# Mutations in a minibinder against Excisionase

Target, Excisionase: MTTTAVFVSDAEVEFDPTLLALTVEEAARRLCVGRTTMYALIRDGAVETVPIGRLRRVPVKAISAYLDAHMHSRPKSAA

Starting binder: HNEYGLSRESMRTINRFIREAMRAEARGDRREIERIMRRATRWIERRARRRPEEADALHGLNRVIRYHFLQ

Folding the sequences together gives this model.
Amino acid sequence: MTTTAVFVSDAEVEFDPTLLALTVEEAARRLCVGRTTMYALIRDGAVETVPIGRLRRVPVKAISAYLDAHMHSRPKSAA
Amino acid sequence: HNEYGLSRESMRTINRFIREAMRAEARGDRREIERIMRRATRWIERRARRRPEEADALHGLNRVIRYHFLQ
Repeated sequence: MTTTAVFVSDAEVEFDPTLLALTVEEAARRLCVGRTTMYALIRDGAVETVPIGRLRRVPVKAISAYLDAHMHSRPKSAA
Repeated sequence: HNEYGLSRESMRTINRFIREAMRAEARGDRREIERIMRRATRWIERRARRRPEEADALHGLNRVIRYHFLQ
């Protein structure tokens, strides 16, 4: 008699390549910046992007890299 | 086609490569990750020649995958 359930669906979701890259909008949301600021970060090379066909995507690891660098140099923007 | 313009066949094959790479990553087997990435790149290059309408998306996705696993 077997009482243990077998998980299968989560493993299949982990292999979806779209989980490796974000839309620019999702990336902006994760960085807590507006759209204009996000595009400036991309233009200046602070956040890496990759074109996939006609779409531009932000690798998930590029978000982590930016946050690591940004957290160490926390600017005091003074208002 | 999916949001990238790739057929289900292309996505299925690419997902298989990602699965292999994730298993190799879990083992810490960097040589195997590199071998898998080379195999995936060769498959993508052949597929892009046979399916030119998918080529831009295939090459872009390959770059994302390599960025993720090879740094």

All structures and binding effects described here are predicted by a model, and none is an experimental observation.

## N15→R/L61→F/R63→E

The predicted binding outlook for binder mutations N15→R/L61→F/R63→E is positive. In helix 1, N15 lies against target F15 and P17, whereas arginine forms a salt bridge with target E14. In helix 3, F61 keeps leucine's contact with target I52 and exchanges P17 for F15. E63 gives up a hydrogen bond to the target P51 backbone and rests on V50, near the like-charged E48. No mutation can be credited individually, and all three are carried forward.

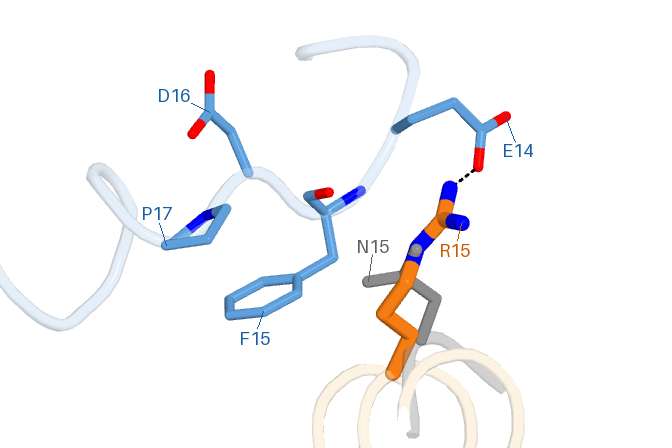
N15→R beside target E14, F15, D16 and P17, with the old side chain gray, the new one orange and target residues blue. Dashes in these pictures mark polar contacts in a single prediction; only those that persist from model to model count as bonds in the text.

## E63→R/H68→Y

Applied to the best design so far, E63→R/H68→Y is predicted to disfavor binding. Arginine removes the like-charge pairing with target E48 and still touches V50. Tyrosine preserves histidine's contacts with target L20 and K61, including the backbone hydrogen bond. These contacts do not explain the decline, and the variant is dropped.

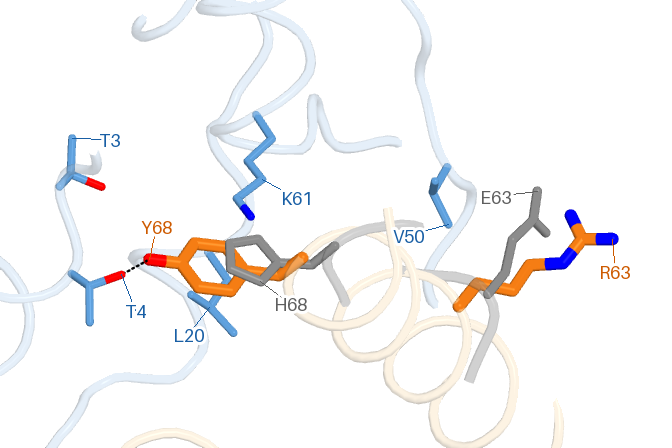
E63→R/H68→Y with target L20, V50 and K61.

## R15→N/V64→I/H68→F

Carrying R15→N/V64→I/H68→F, the binder forms a much weaker modelled interaction than the best design so far. Asparagine trades the salt bridge to target E14 for contact with P17. I64 adds target P59 and F68 adds target V60, so broader nonpolar contact does not ensure a gain. The lost charge pair may contribute.

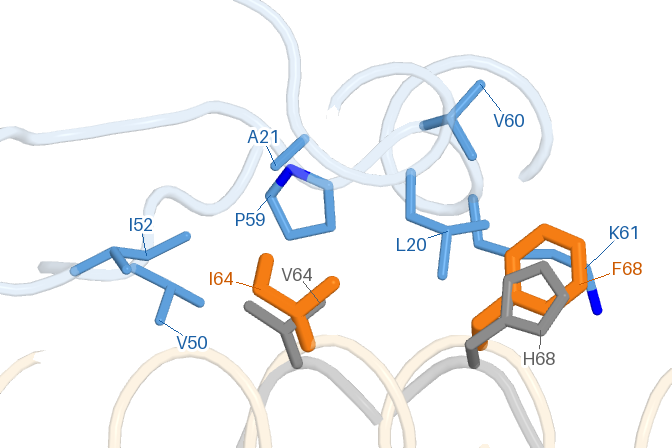
V64→I/H68→F with target L20, A21, V50, I52, P59, V60 and K61.

## E3→Y/Y4→L/R15→E

E3→Y/Y4→L/R15→E severely impairs predicted binding, and the model cannot place the variant reliably. Beforehand, the binder's N-terminal loop covers target I52, L55 and R57, with Y4 hydrogen bonding to R57 and E3 touching L55. Leucine lacks tyrosine's ring and hydroxyl, and glutamate at position 15 could repel target E14, though the effects cannot be separated.

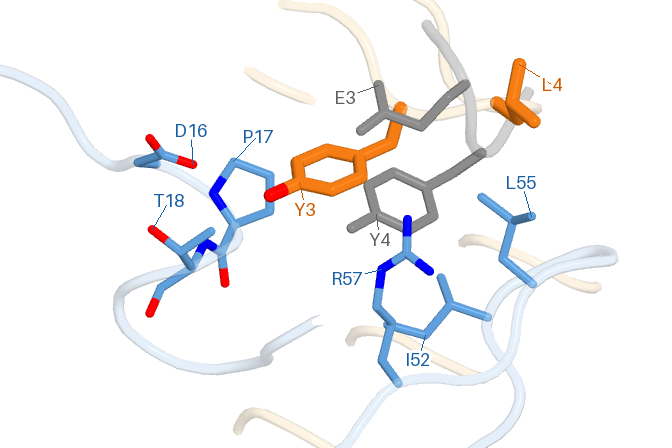
E3→Y/Y4→L laid onto the earlier design's pose, near target T18, I52, L55 and R57.

## E3→P/E63→I/H68→Y

Following E3→P/E63→I/H68→Y, computed binding is sharply reduced. Proline only grazes target L55, which glutamate contacts steadily. I63 stays on target V50, and Y68 adds V60 to histidine's contacts. Every variant replacing H68 with a larger ring fares worse, which hints at a preference for histidine, but each also carries other mutations.

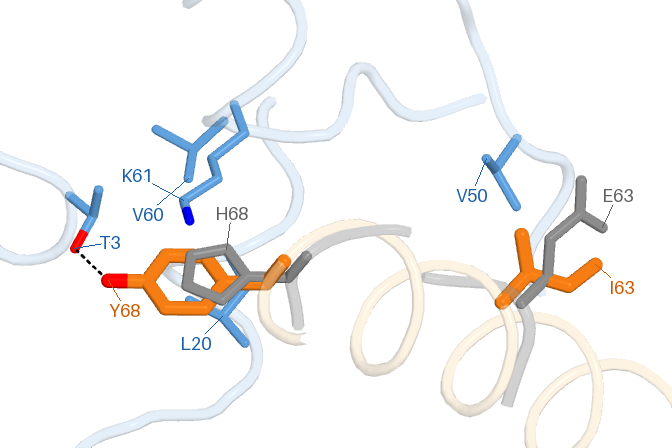
E63→I/H68→Y with target L20, V50, V60 and K61.

## E63→D

Introduced into this binder, E63→D is roughly neutral for predicted binding. The shorter acid hardly reaches target V50 and no longer sits close to E48. Either the two effects offset each other or neither matters much. E63 stays.

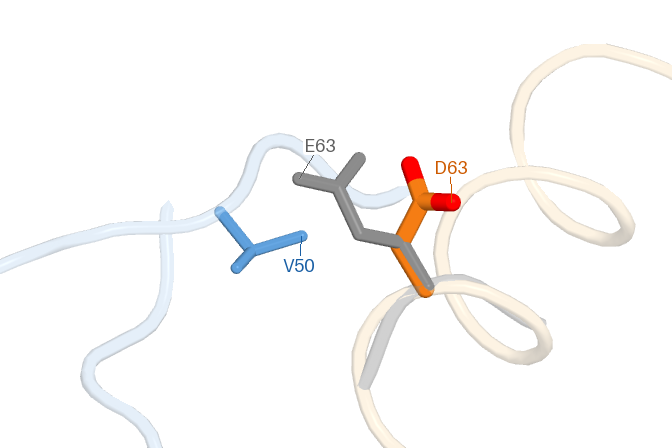
E63→D beside target V50.

## I14→L

The computed outlook for I14→L is favorable. Isoleucine at this helix 1 position has no persistent target contact, whereas leucine reaches target P17, and binder F61 gains contacts with P17 and T18. Moving the branch away from the backbone may let the side chain fit better against the proline ring. L14 is carried forward.

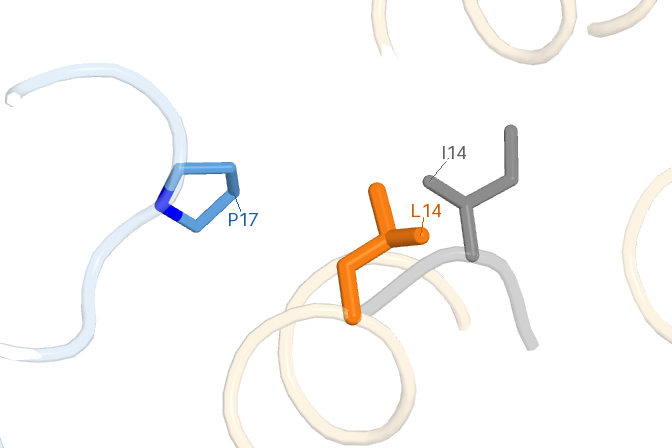
I14→L beside target P17.

## D56→H/A57→F

Applied to the best design so far, D56→H/A57→F strongly disfavors modelled binding, leaving no dependable placement. Both original helix 3 residues skim target G53, and A57 also brushes I52. There may be too little room here for the added rings.

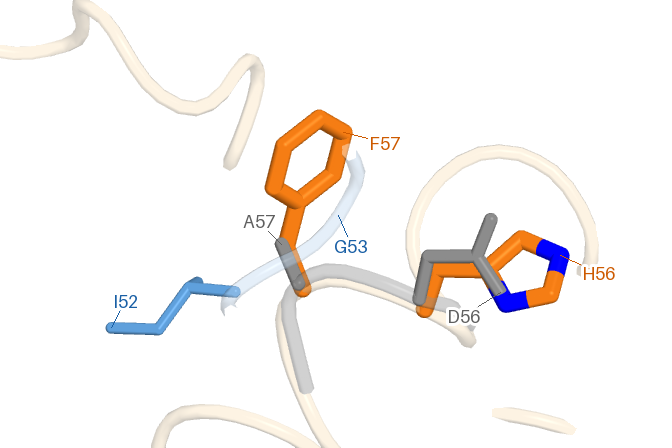
D56→H/A57→F near target I52 and G53.

## V64→F

With V64→F, the predicted interaction is far weaker than that of the best design so far. Valine sits on a nonpolar patch formed by target L20, A21, V50 and I52, and phenylalanine exchanges V50 for P59. Binder L14 also loses target P17, and binder F61 loses T18. Among its present neighbors, the ring may disturb how the helices sit, so V64 stays.

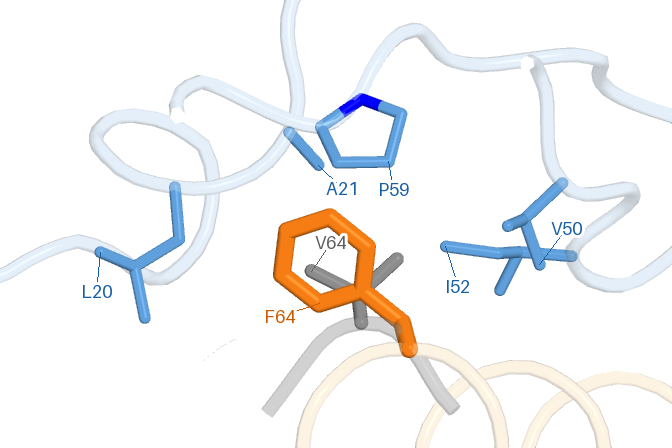
V64→F with target L20, A21, V50, I52 and P59.

## F61→L/Y67→Q

F61→L/Y67→Q greatly impairs computed binding. Leucine keeps target P17 and I52 but loses T18. Tyrosine spreads across target E48, P59, K61 and A62, whereas glutamine makes only a hydrogen bond to E48. Contacts from binder R15 and I18 also fall away. The new hydrogen bond apparently cannot offset the reduced packing.

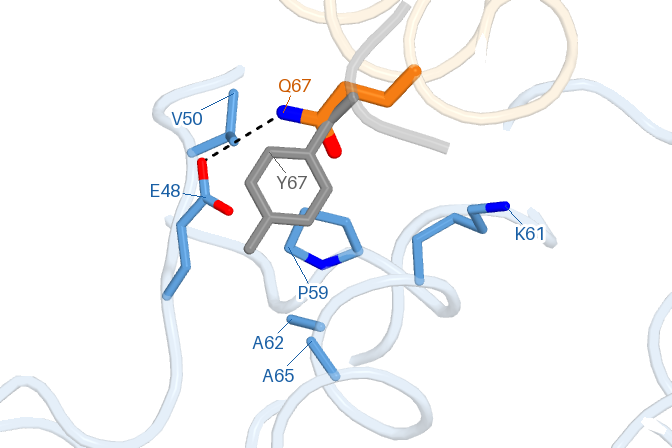
Y67→Q with target E48, P59, K61 and A62.

## L14→W/R15→Y/Y67→W

After L14→W/R15→Y/Y67→W, predicted binding drops steeply and the binder's position becomes uncertain. The mutations put bulkier rings where L14 meets target P17 and where Y67 covers target P59 and its neighbors. They also remove the salt bridge from R15, whose partner in the best design so far is target D16. Crowding and lost charge are both plausible causes.

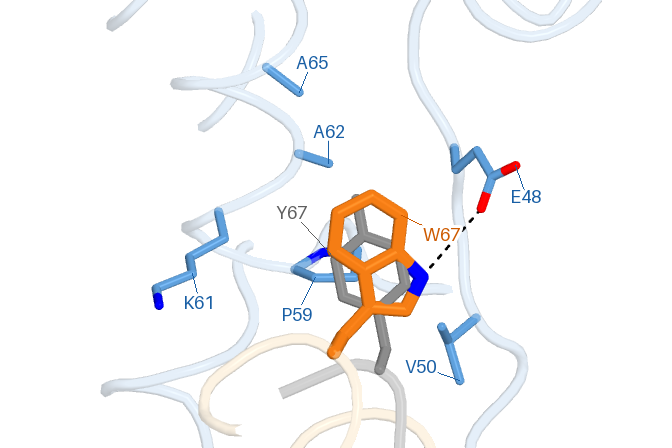
Y67→W near target E48, P59, K61 and A62.

## F61→L

Introduced alone, F61→L is a major setback for predicted binding. Leucine again retains target P17 and I52 without reaching T18, and binder I18 loses target L20. The broader phenylalanine ring probably fills the space between the target's helix and strand better. This mutation could account for the F61→L/Y67→Q result, leaving the cost of Y67→Q unknown.

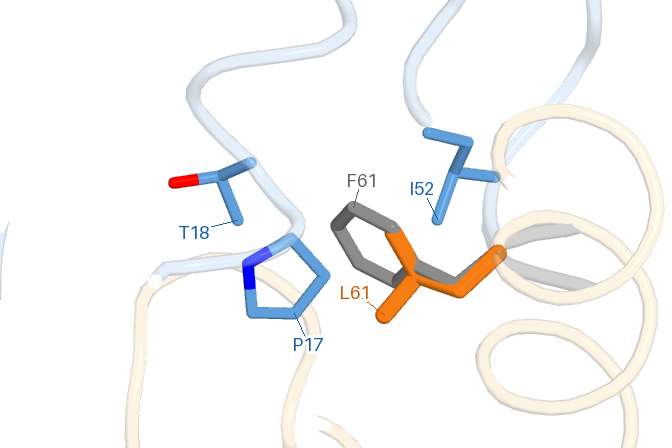
F61→L with target P17, T18 and I52.

## I18→L/G60→A

The modelled outlook for I18→L/G60→A is strongly negative, with no reliable bound arrangement. Binder I18 rests on target F15, P17 and L20, while binder G60 lightly touches the strand at V50, P51 and I52. Leucine's different shape may fit poorly, or alanine's methyl may obstruct the close approach that glycine allows.

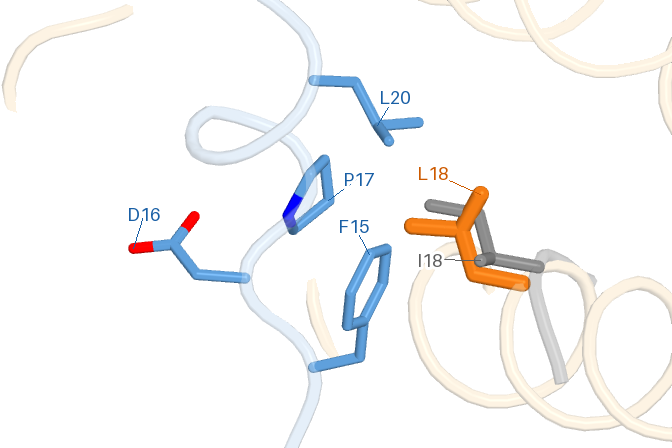
I18→L near target F15, D16, P17 and L20.

## R19→E

Applied to the best design so far, R19→E is expected to disfavor binding. Arginine in helix 1 lies against target F15, whereas glutamate makes no lasting contact. Binder R15 also loses its salt bridge to target D16, and L14 loses P17. An added acid probably suits this stretch poorly, since target E14 and D16 are already negative.

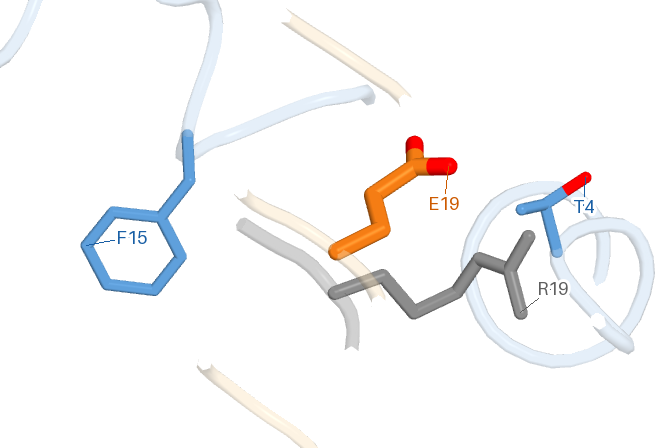
R19→E near target T4 and F15.

## L14→V

Carrying L14→V, the binder has a much weaker computed interaction than the best design so far. Valine loses leucine's contact with target P17, and binder Y4, R15 and I18 each lose a contact too. Like the original isoleucine, valine branches next to the backbone, which may suit this helical position less well.

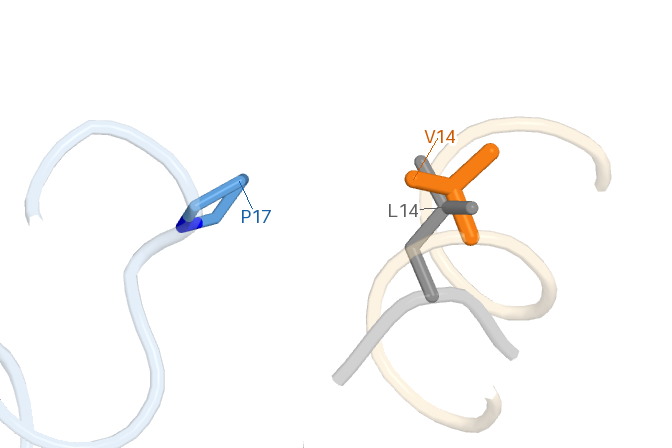
L14→V beside target P17.

## V64→F/I65→M

V64→F/I65→M improves predicted binding and is carried forward. F64 covers target L20, A21 and P59, giving up valine's contacts with V50 and I52. I65 only grazes target P17 and L20, and methionine makes no steady contact. Helix 1 contacts rearrange: binder M11 and I18 gain target T18, and R15 gains P17 as M11 and L14 lose it.

V64→F alone fares far worse in the same background, so I65→M reverses the outcome. The flexible methionine may make room for the ring, although I65→M is not tested alone.

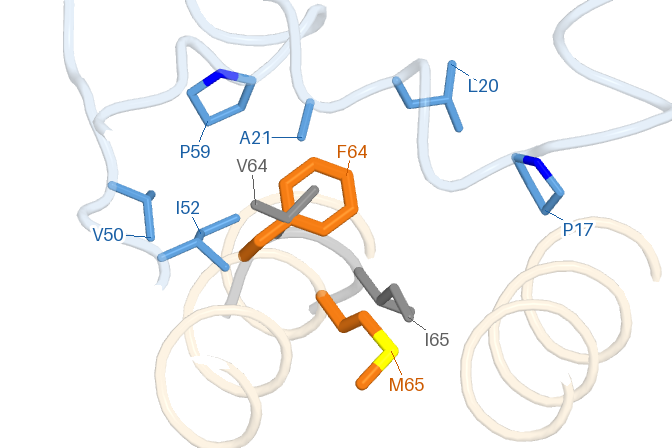
V64→F/I65→M with target P17, L20, A21, V50, I52 and P59.

## What the predictions favor

The best design overall carries I14→L/N15→R/L61→F/R63→E/V64→F/I65→M. Its interface is confidently modelled, and its predicted binding is far better than that of the starting binder.

Final binder: HNEYGLSRESMRTLRRFIREAMRAEARGDRREIERIMRRATRWIERRARRRPEEADALHGFNEFMRYHFLQ

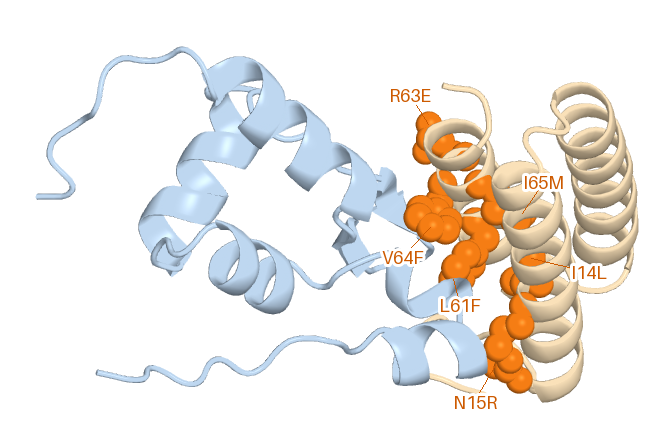
The final complex, with the target pale blue, the binder pale orange and side chains that differ from the start as orange spheres.

The predictions favor aromatic packing from helix 3: F61 on target T18 and I52, and F64 on target L20, A21 and P59, provided M65 accompanies it. Binder Y67 spans target E48, P59, K61 and A62, while binder H68 contacts L20 and makes a backbone hydrogen bond to K61. Position 63 accepts either acid.

In helix 1, the predictions favor leucine at position 14, despite its lack of steady contact in the final model, and arginines facing the acidic target segment. Binder R15 lies on D16 and P17, and R19 hydrogen bonds to the backbone of E14 and F15. Nonpolar binder M11, I18 and M22 together cover target V13, P17, T18 and L20, and binder E25 pairs with target K61. In the loop, binder E3 and Y4 contact target L55 and form polar bonds with R57.

The predictions disfavor valine at binder position 14, glutamate at 19, leucine at 61 and F64 next to I65. Combined mutations also argue, less conclusively, against replacing binder E3, Y4, R15, I18, Y67 or H68, and against adding bulk at 56, 57 or 60.